# Substitutions in a minibinder against acetyl-CoA carboxylase

The target was acetyl-CoA carboxylase from Lacticaseibacillus, possibly a single domain of it.

Target sequence: MDKIELSKYSQVIYARAQELFTKHRNTRYWLTVVNERYDQQFNFFFNIVPRGQRHKSIPLHTLERYSLPLLERTVAELRSVLPVTYEFVGFTGMTWPESGRVIQYRREFDE

Starting binder sequence: MPTKAELKRALEDLVEYIAEKIESRSGDRESLETLLIFARGLLFRAIQRGALTDREREDIQERIDEILDAIR

All structures and binding effects described here came from predictions, not measurements.

## L36N, F38D, R45A

In the starting binder, L36 had no steady partner, F38 packed against target E36 and Y38, and R45 hydrogen-bonded to target Q41. The mutant's predicted affinity was far lower than that of the start. It could not be placed reliably on the target. An aspartate beside target E36 may have been repelled, though that substitution was not tested alone.

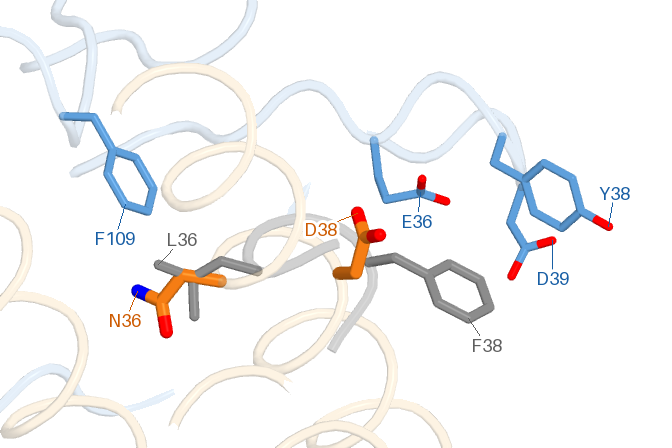
F38D and L36N overlaid on the earlier pose near target E36, Y38 and F109, with old side chains gray, new ones orange and target residues blue. These views use one predicted model apiece and draw its polar contacts as dashes; only those that persist from model to model count as bonds in the text.

## R29W, F44T, L68Q

Binder R29 rested on target F109, F44 lay against target N43, F45, P59, L60 and H61, and L68 grazed target E108. Modelled association was strongly disfavored relative to the start. No clear binding mode emerged, plausibly because threonine was too small to cover the patch under the phenyl ring.

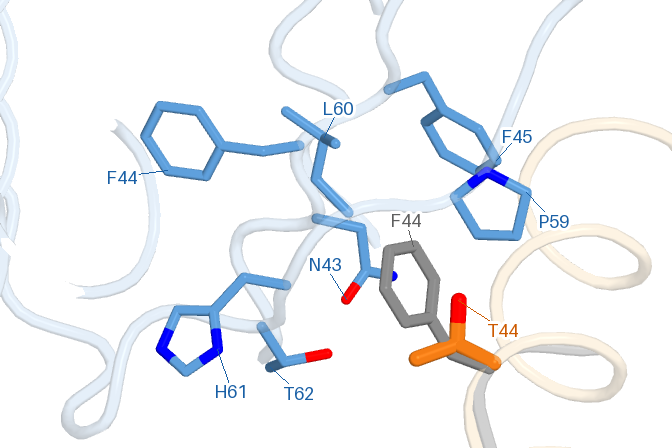
F44T overlaid on the earlier pose near target N43, F45, P59 and H61.

## I37V, F38E, Q48E

Binder I37 touched target V34, E36 and V89, F38 touched target E36 and Y38, and Q48 brushed target T62. There was reason to expect much weaker binding, so the start was kept. The mutant's placement was uncertain. Another acid near target E36 and reduced packing from valine were both possible causes.

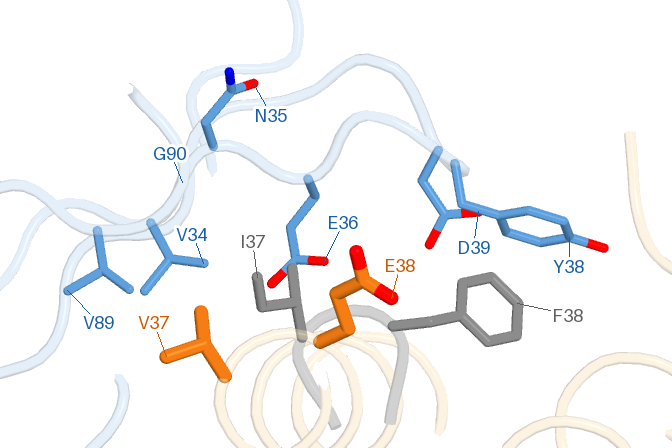
I37V and F38E near target V34, E36, Y38 and V89.

## E62Y, E66D, L68I

On the binder's third helix, E62 made no lasting contact, while E66 and L68 only skimmed target R54 and E108, respectively. These substitutions were predicted to make a far tighter binder, and the mutant became the best design so far.

Y62 packed against target R54 and formed a backbone hydrogen bond with it, while D66 made a salt bridge to the same arginine. I68 lightly touched target H55 and S57, and binder D65 gained packing on S57. Engaging R54 more fully probably outweighed the loss of contact between target F109 and binder I22, R29 and L32.

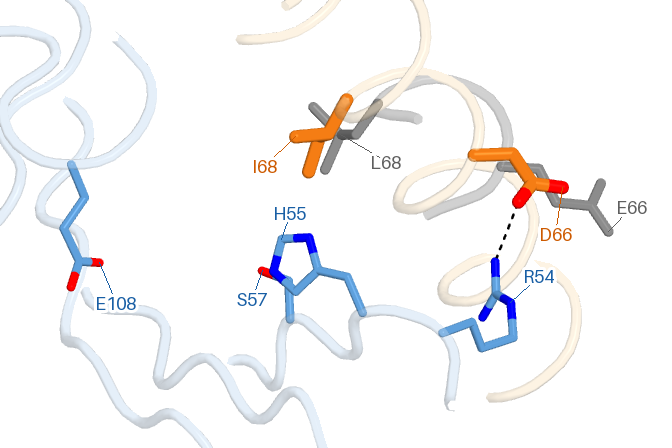
L68I and E66D near target R54, H55, S57 and E108.

## E33M, R40H, R45H

In the new best design, E33 had no steady partner, R40 lay on target F45 and hydrogen-bonded to target S57, and R45 formed a salt bridge with target D39. The substitutions sharply lowered computed affinity and left no dependable pose. Histidine, shorter and mostly uncharged, probably could not reproduce the arginine contacts.

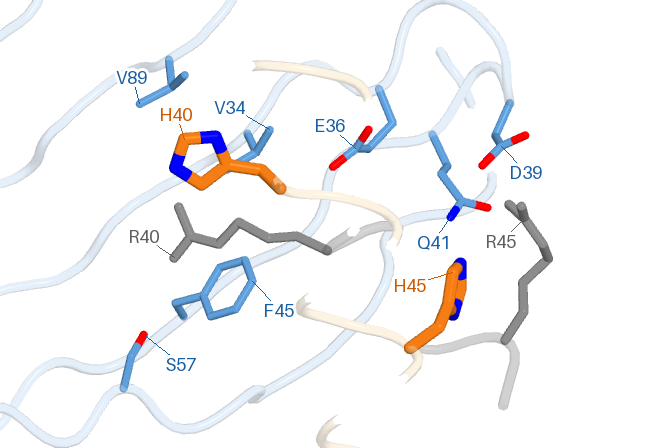
R40H and R45H near target D39, Q41, F45 and S57.

## G41V, Y62P, D69P

Binder G41 grazed target Q41 and N43, Y62 held target R54, and D69 hydrogen-bonded to target H55. The prediction made this mutant a heavy loser for binding, with no settled position on the target. The prolines likely disrupted the third helix, and valine may have crowded the interface.

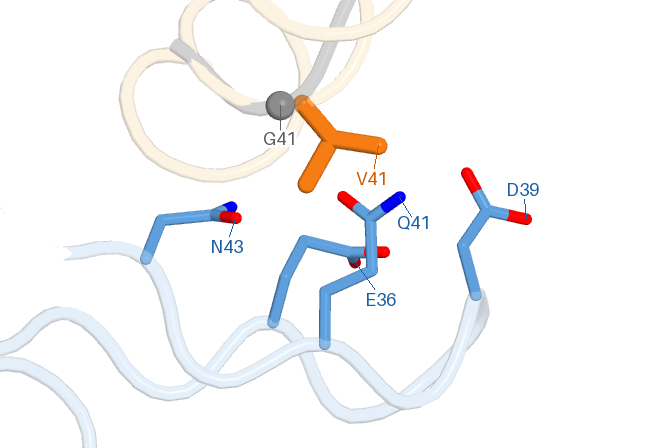
G41V overlaid on the earlier pose near target Q41 and N43.

## F38M, F44Y, Y62L

Binder F38 contacted target E36 and Y38, F44 covered the patch around target F45 and P59, and Y62 engaged target R54. Predicted affinity was far lower than for the best design so far.

M38 kept only target Y38, and L62 packed on target R54 without the hydrogen bond. Y44 gained hydrogen bonds to the backbone of target F44, L60 and H61. The contacts did not readily explain so large a loss, though burying the hydroxyl may have cost more than its bonds returned.

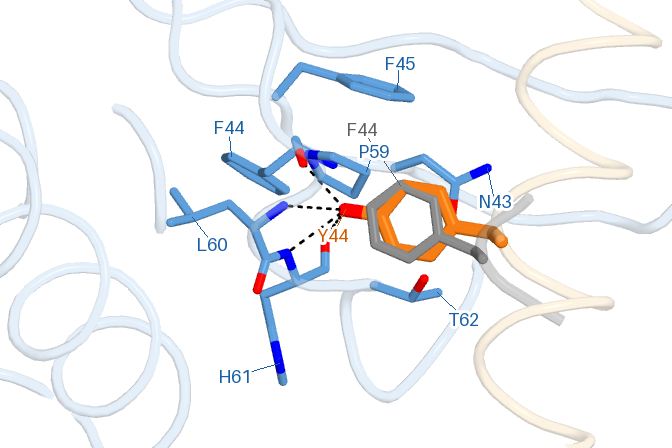
F44Y near target F44, F45, L60 and H61.

## E12K, F38M, D66E

Binder E12 had no regular contact, F38 touched target E36 and Y38, and D66 paired with target R54. Modelled association was on par with the best design so far, which was retained.

K12 found no partner, M38 touched target Y38, and E66 preserved the salt bridge, although binder Y62 lost its backbone hydrogen bond. Methionine thus appeared tolerable, pointing to F44Y or Y62L as the previous mutant's problem.

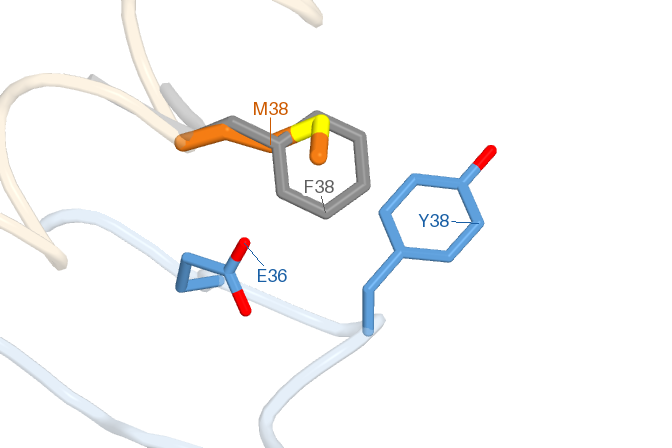
F38M near target E36 and Y38.

## R29N, F38Y, Y62E

Binder R29 by now lacked a steady partner, F38 leaned on target E36 and Y38, and Y62 held target R54. Binding was expected to be about as strong as before, and the substitutions were not carried forward.

N29 reached target F109, the new tyrosine kept the phenylalanine's partners, and E62 packed on target R54 without the hydrogen bond. Tyrosine at binder position 62 therefore seemed dispensable, unless the other changes compensated.

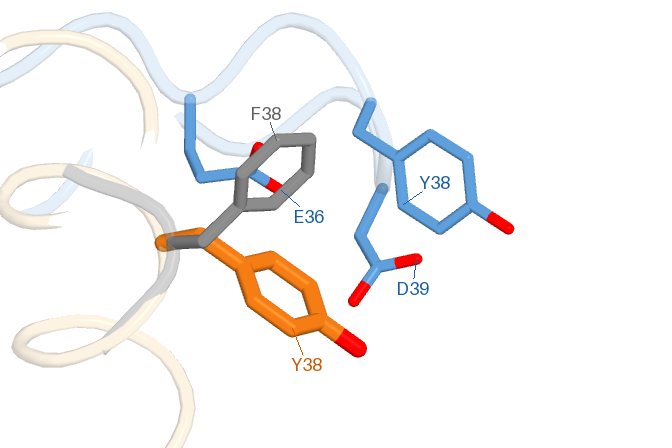
F38Y near target E36, Y38 and D39.

## F44L, R45Y, R72E

Binder F44 sat on the patch around target P59, R45 paired with target D39, and the terminal R72 rested on target F109. The mutant was predicted to be a much looser binder, and its pose was unresolved. Losing the broad ring and placing less positive charge near target acids could both have contributed.

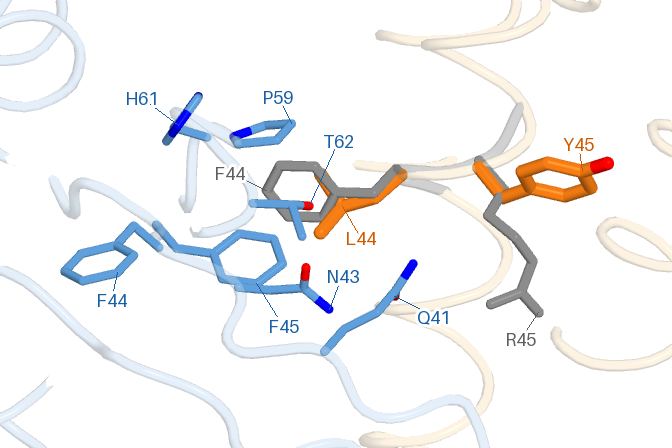
F44L and R45Y overlaid on the earlier pose near target Q41, F45, P59 and H61.

## G41Y, I47R, D69K

Binder G41 lay close to target Q41 and N43, I47 packed against target P59, and D69 bonded to target H55. The substitutions greatly reduced modelled affinity, and no trustworthy complex emerged. As with valine earlier, there may have been too little room at binder position 41, though both mutants also altered D69.

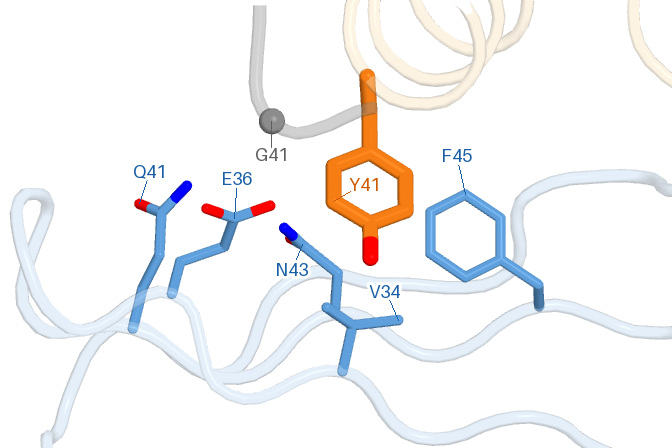
G41Y near target E36, Q41, N43 and F45.

## F38L, I47Y, D69L

Binder F38 met target E36 and Y38, I47 met target P59, and D69 hydrogen-bonded to target H55. This mutant lost by a wide margin in predicted binding. Its contacts could not be assigned, but leucine could not replace the aspartate's hydrogen bond, and tyrosine may have been too bulky beside P59.

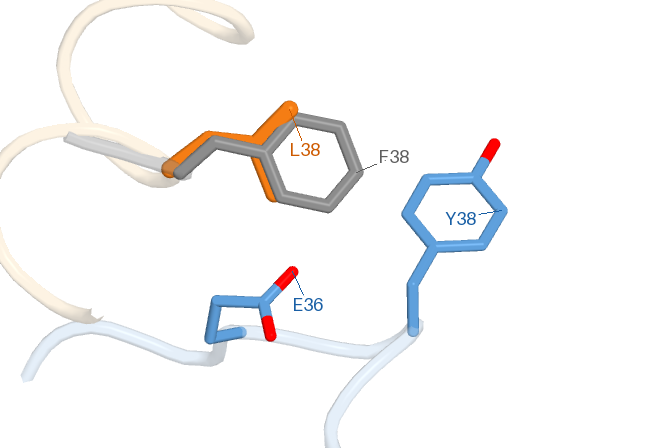
F38L overlaid on the earlier pose near target E36 and Y38.

## R40W, R45A, D65Y

Binder R40 contacted target F45 and S57, and R45 paired with target D39. Binder D65 lay against target K56 and S57, hydrogen-bonding to the latter's backbone. Computed affinity was far lower than for the best design so far.

The binder shifted. W40 packed on target T32, V34 and F45, Y65 hydrogen-bonded to target W30, T32 and E87, and A45 had no partner. These new contacts apparently could not repay the lost bonds to S57 and D39 or the reduced packing of binder I37 and F44.

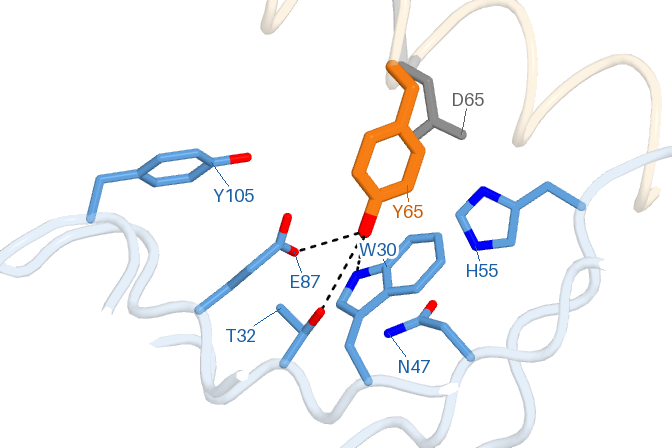
D65Y near target W30, T32, H55 and E87, with the old binder overlaid on the new pose.

## F38R, Q48K, D69E

Binder F38 packed against target E36 and Y38, Q48 brushed target T62, and D69 hydrogen-bonded to target H55. Predicted association was favored, and this mutant became the best design so far.

R38 formed salt bridges with target E36 and D39 while still lying against target Y38. E69 kept the bond to target H55 and added packing, whereas K48 made no steady contact. Arginine plausibly suited this acidic patch by combining a long aliphatic stem with positive charge, but its share of the gain was not isolated.

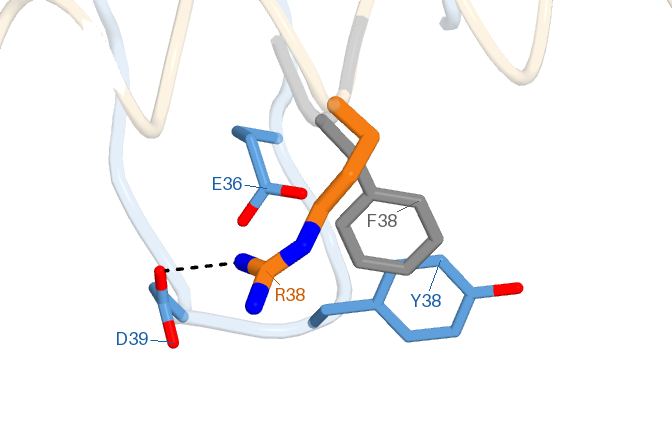
F38R near target E36, Y38 and D39.

## E33N, Q61N, I68S

Binder E33 had no stable partner, Q61 rested on target P59, and I68 skimmed target H55 and S57. There was reason to expect far weaker binding than for the new best design. No reliable pose was found, and the sparse original contacts explained little. Asparagine may have fallen short of P59, or serine may have loosened the binder's own packing.

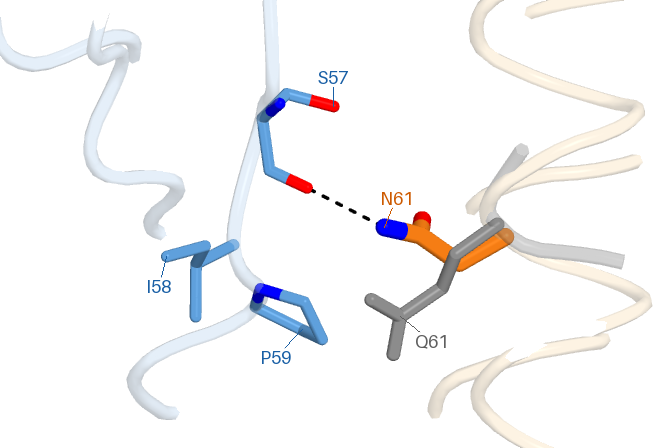
Q61N near target S57, I58 and P59.

## E33W, R38H, D66Q

Binder E33 was unengaged, R38 bridged target E36 and D39, and D66 paired with target R54. The substitutions gave a much looser binder in the prediction.

W33 packed on target V89 and F109, H38 made only a hydrogen bond to target E36, and Q66 lost contact. Target R54 gained a salt bridge from binder D65 but lost its hydrogen bond with binder Y62. Giving up the original charge pairs probably outweighed the gains.

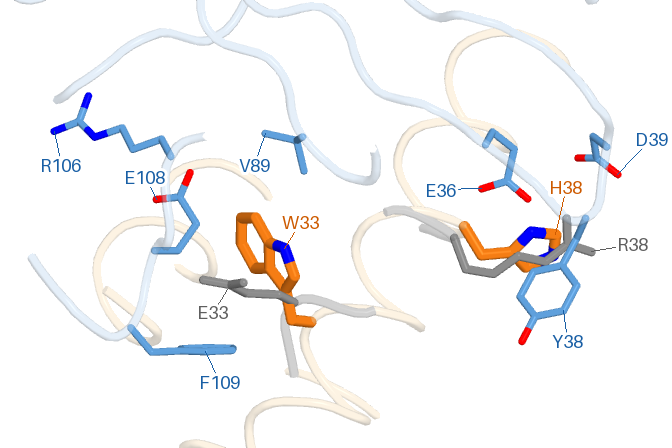
R38H and E33W near target E36, D39, V89 and F109.

## R40Q, F44H, D66W

Binder R40 touched target F45 and S57, F44 covered the patch around target P59, and D66 paired with target R54. The substitutions steeply lowered predicted affinity, leaving no convincing pose. A more polar ring, a shorter replacement for arginine and a missing acid likely weakened several parts of the interface together.

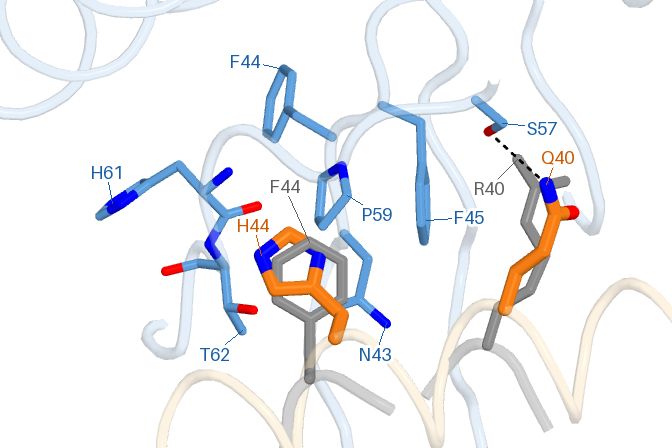
F44H and R40Q near target N43, F45, S57 and P59.

## Final design: F38R, Q48K, E62Y, E66D, L68I, D69E

The best design overall had a confidently modelled interface and was predicted to bind far better than the start.

Final sequence: MPTKAELKRALEDLVEYIAEKIESRSGDRESLETLLIRARGLLFRAIKRGALTDREREDIQYRIDDIIEAIR

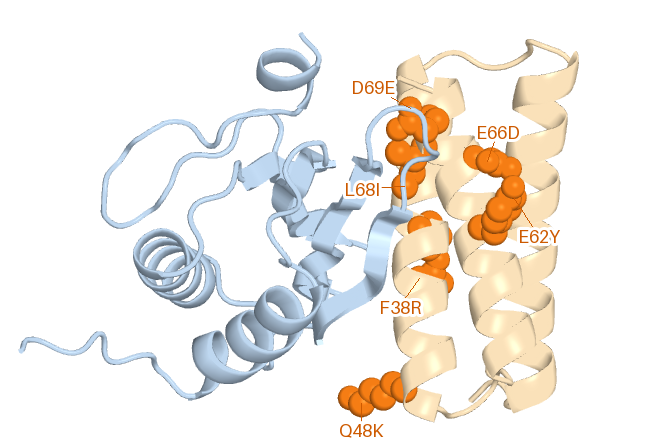
The final complex, with the target pale blue, the binder pale orange and side chains that differ from the start as orange spheres.

## What the target wanted from a binder

On the binder's second helix, the predictions favored phenylalanine at 44 against target F45, P59 and their neighbors, with aliphatic I37 and I47 packing on either side. They also favored arginines at 38 and 45 facing the acidic patch of target E36 and D39, and at 40 reaching target F45 and S57. Methionine and tyrosine appeared comparable to phenylalanine at binder position 38.

On the third helix, they favored Q61 against target P59 and acids along target R54 to S57: D65 at the S57 backbone, aspartate or glutamate at 66 for R54, and glutamate at 69 for H55. Either tyrosine or glutamate at binder position 62 could pack on R54.

The predictions argued against acids at binder position 38, bulk at 41, prolines in the third helix, and replacing R40, F44 or R45, even where new contacts appeared. Because every mutant combined substitutions, these preferences for individual positions remained inferences.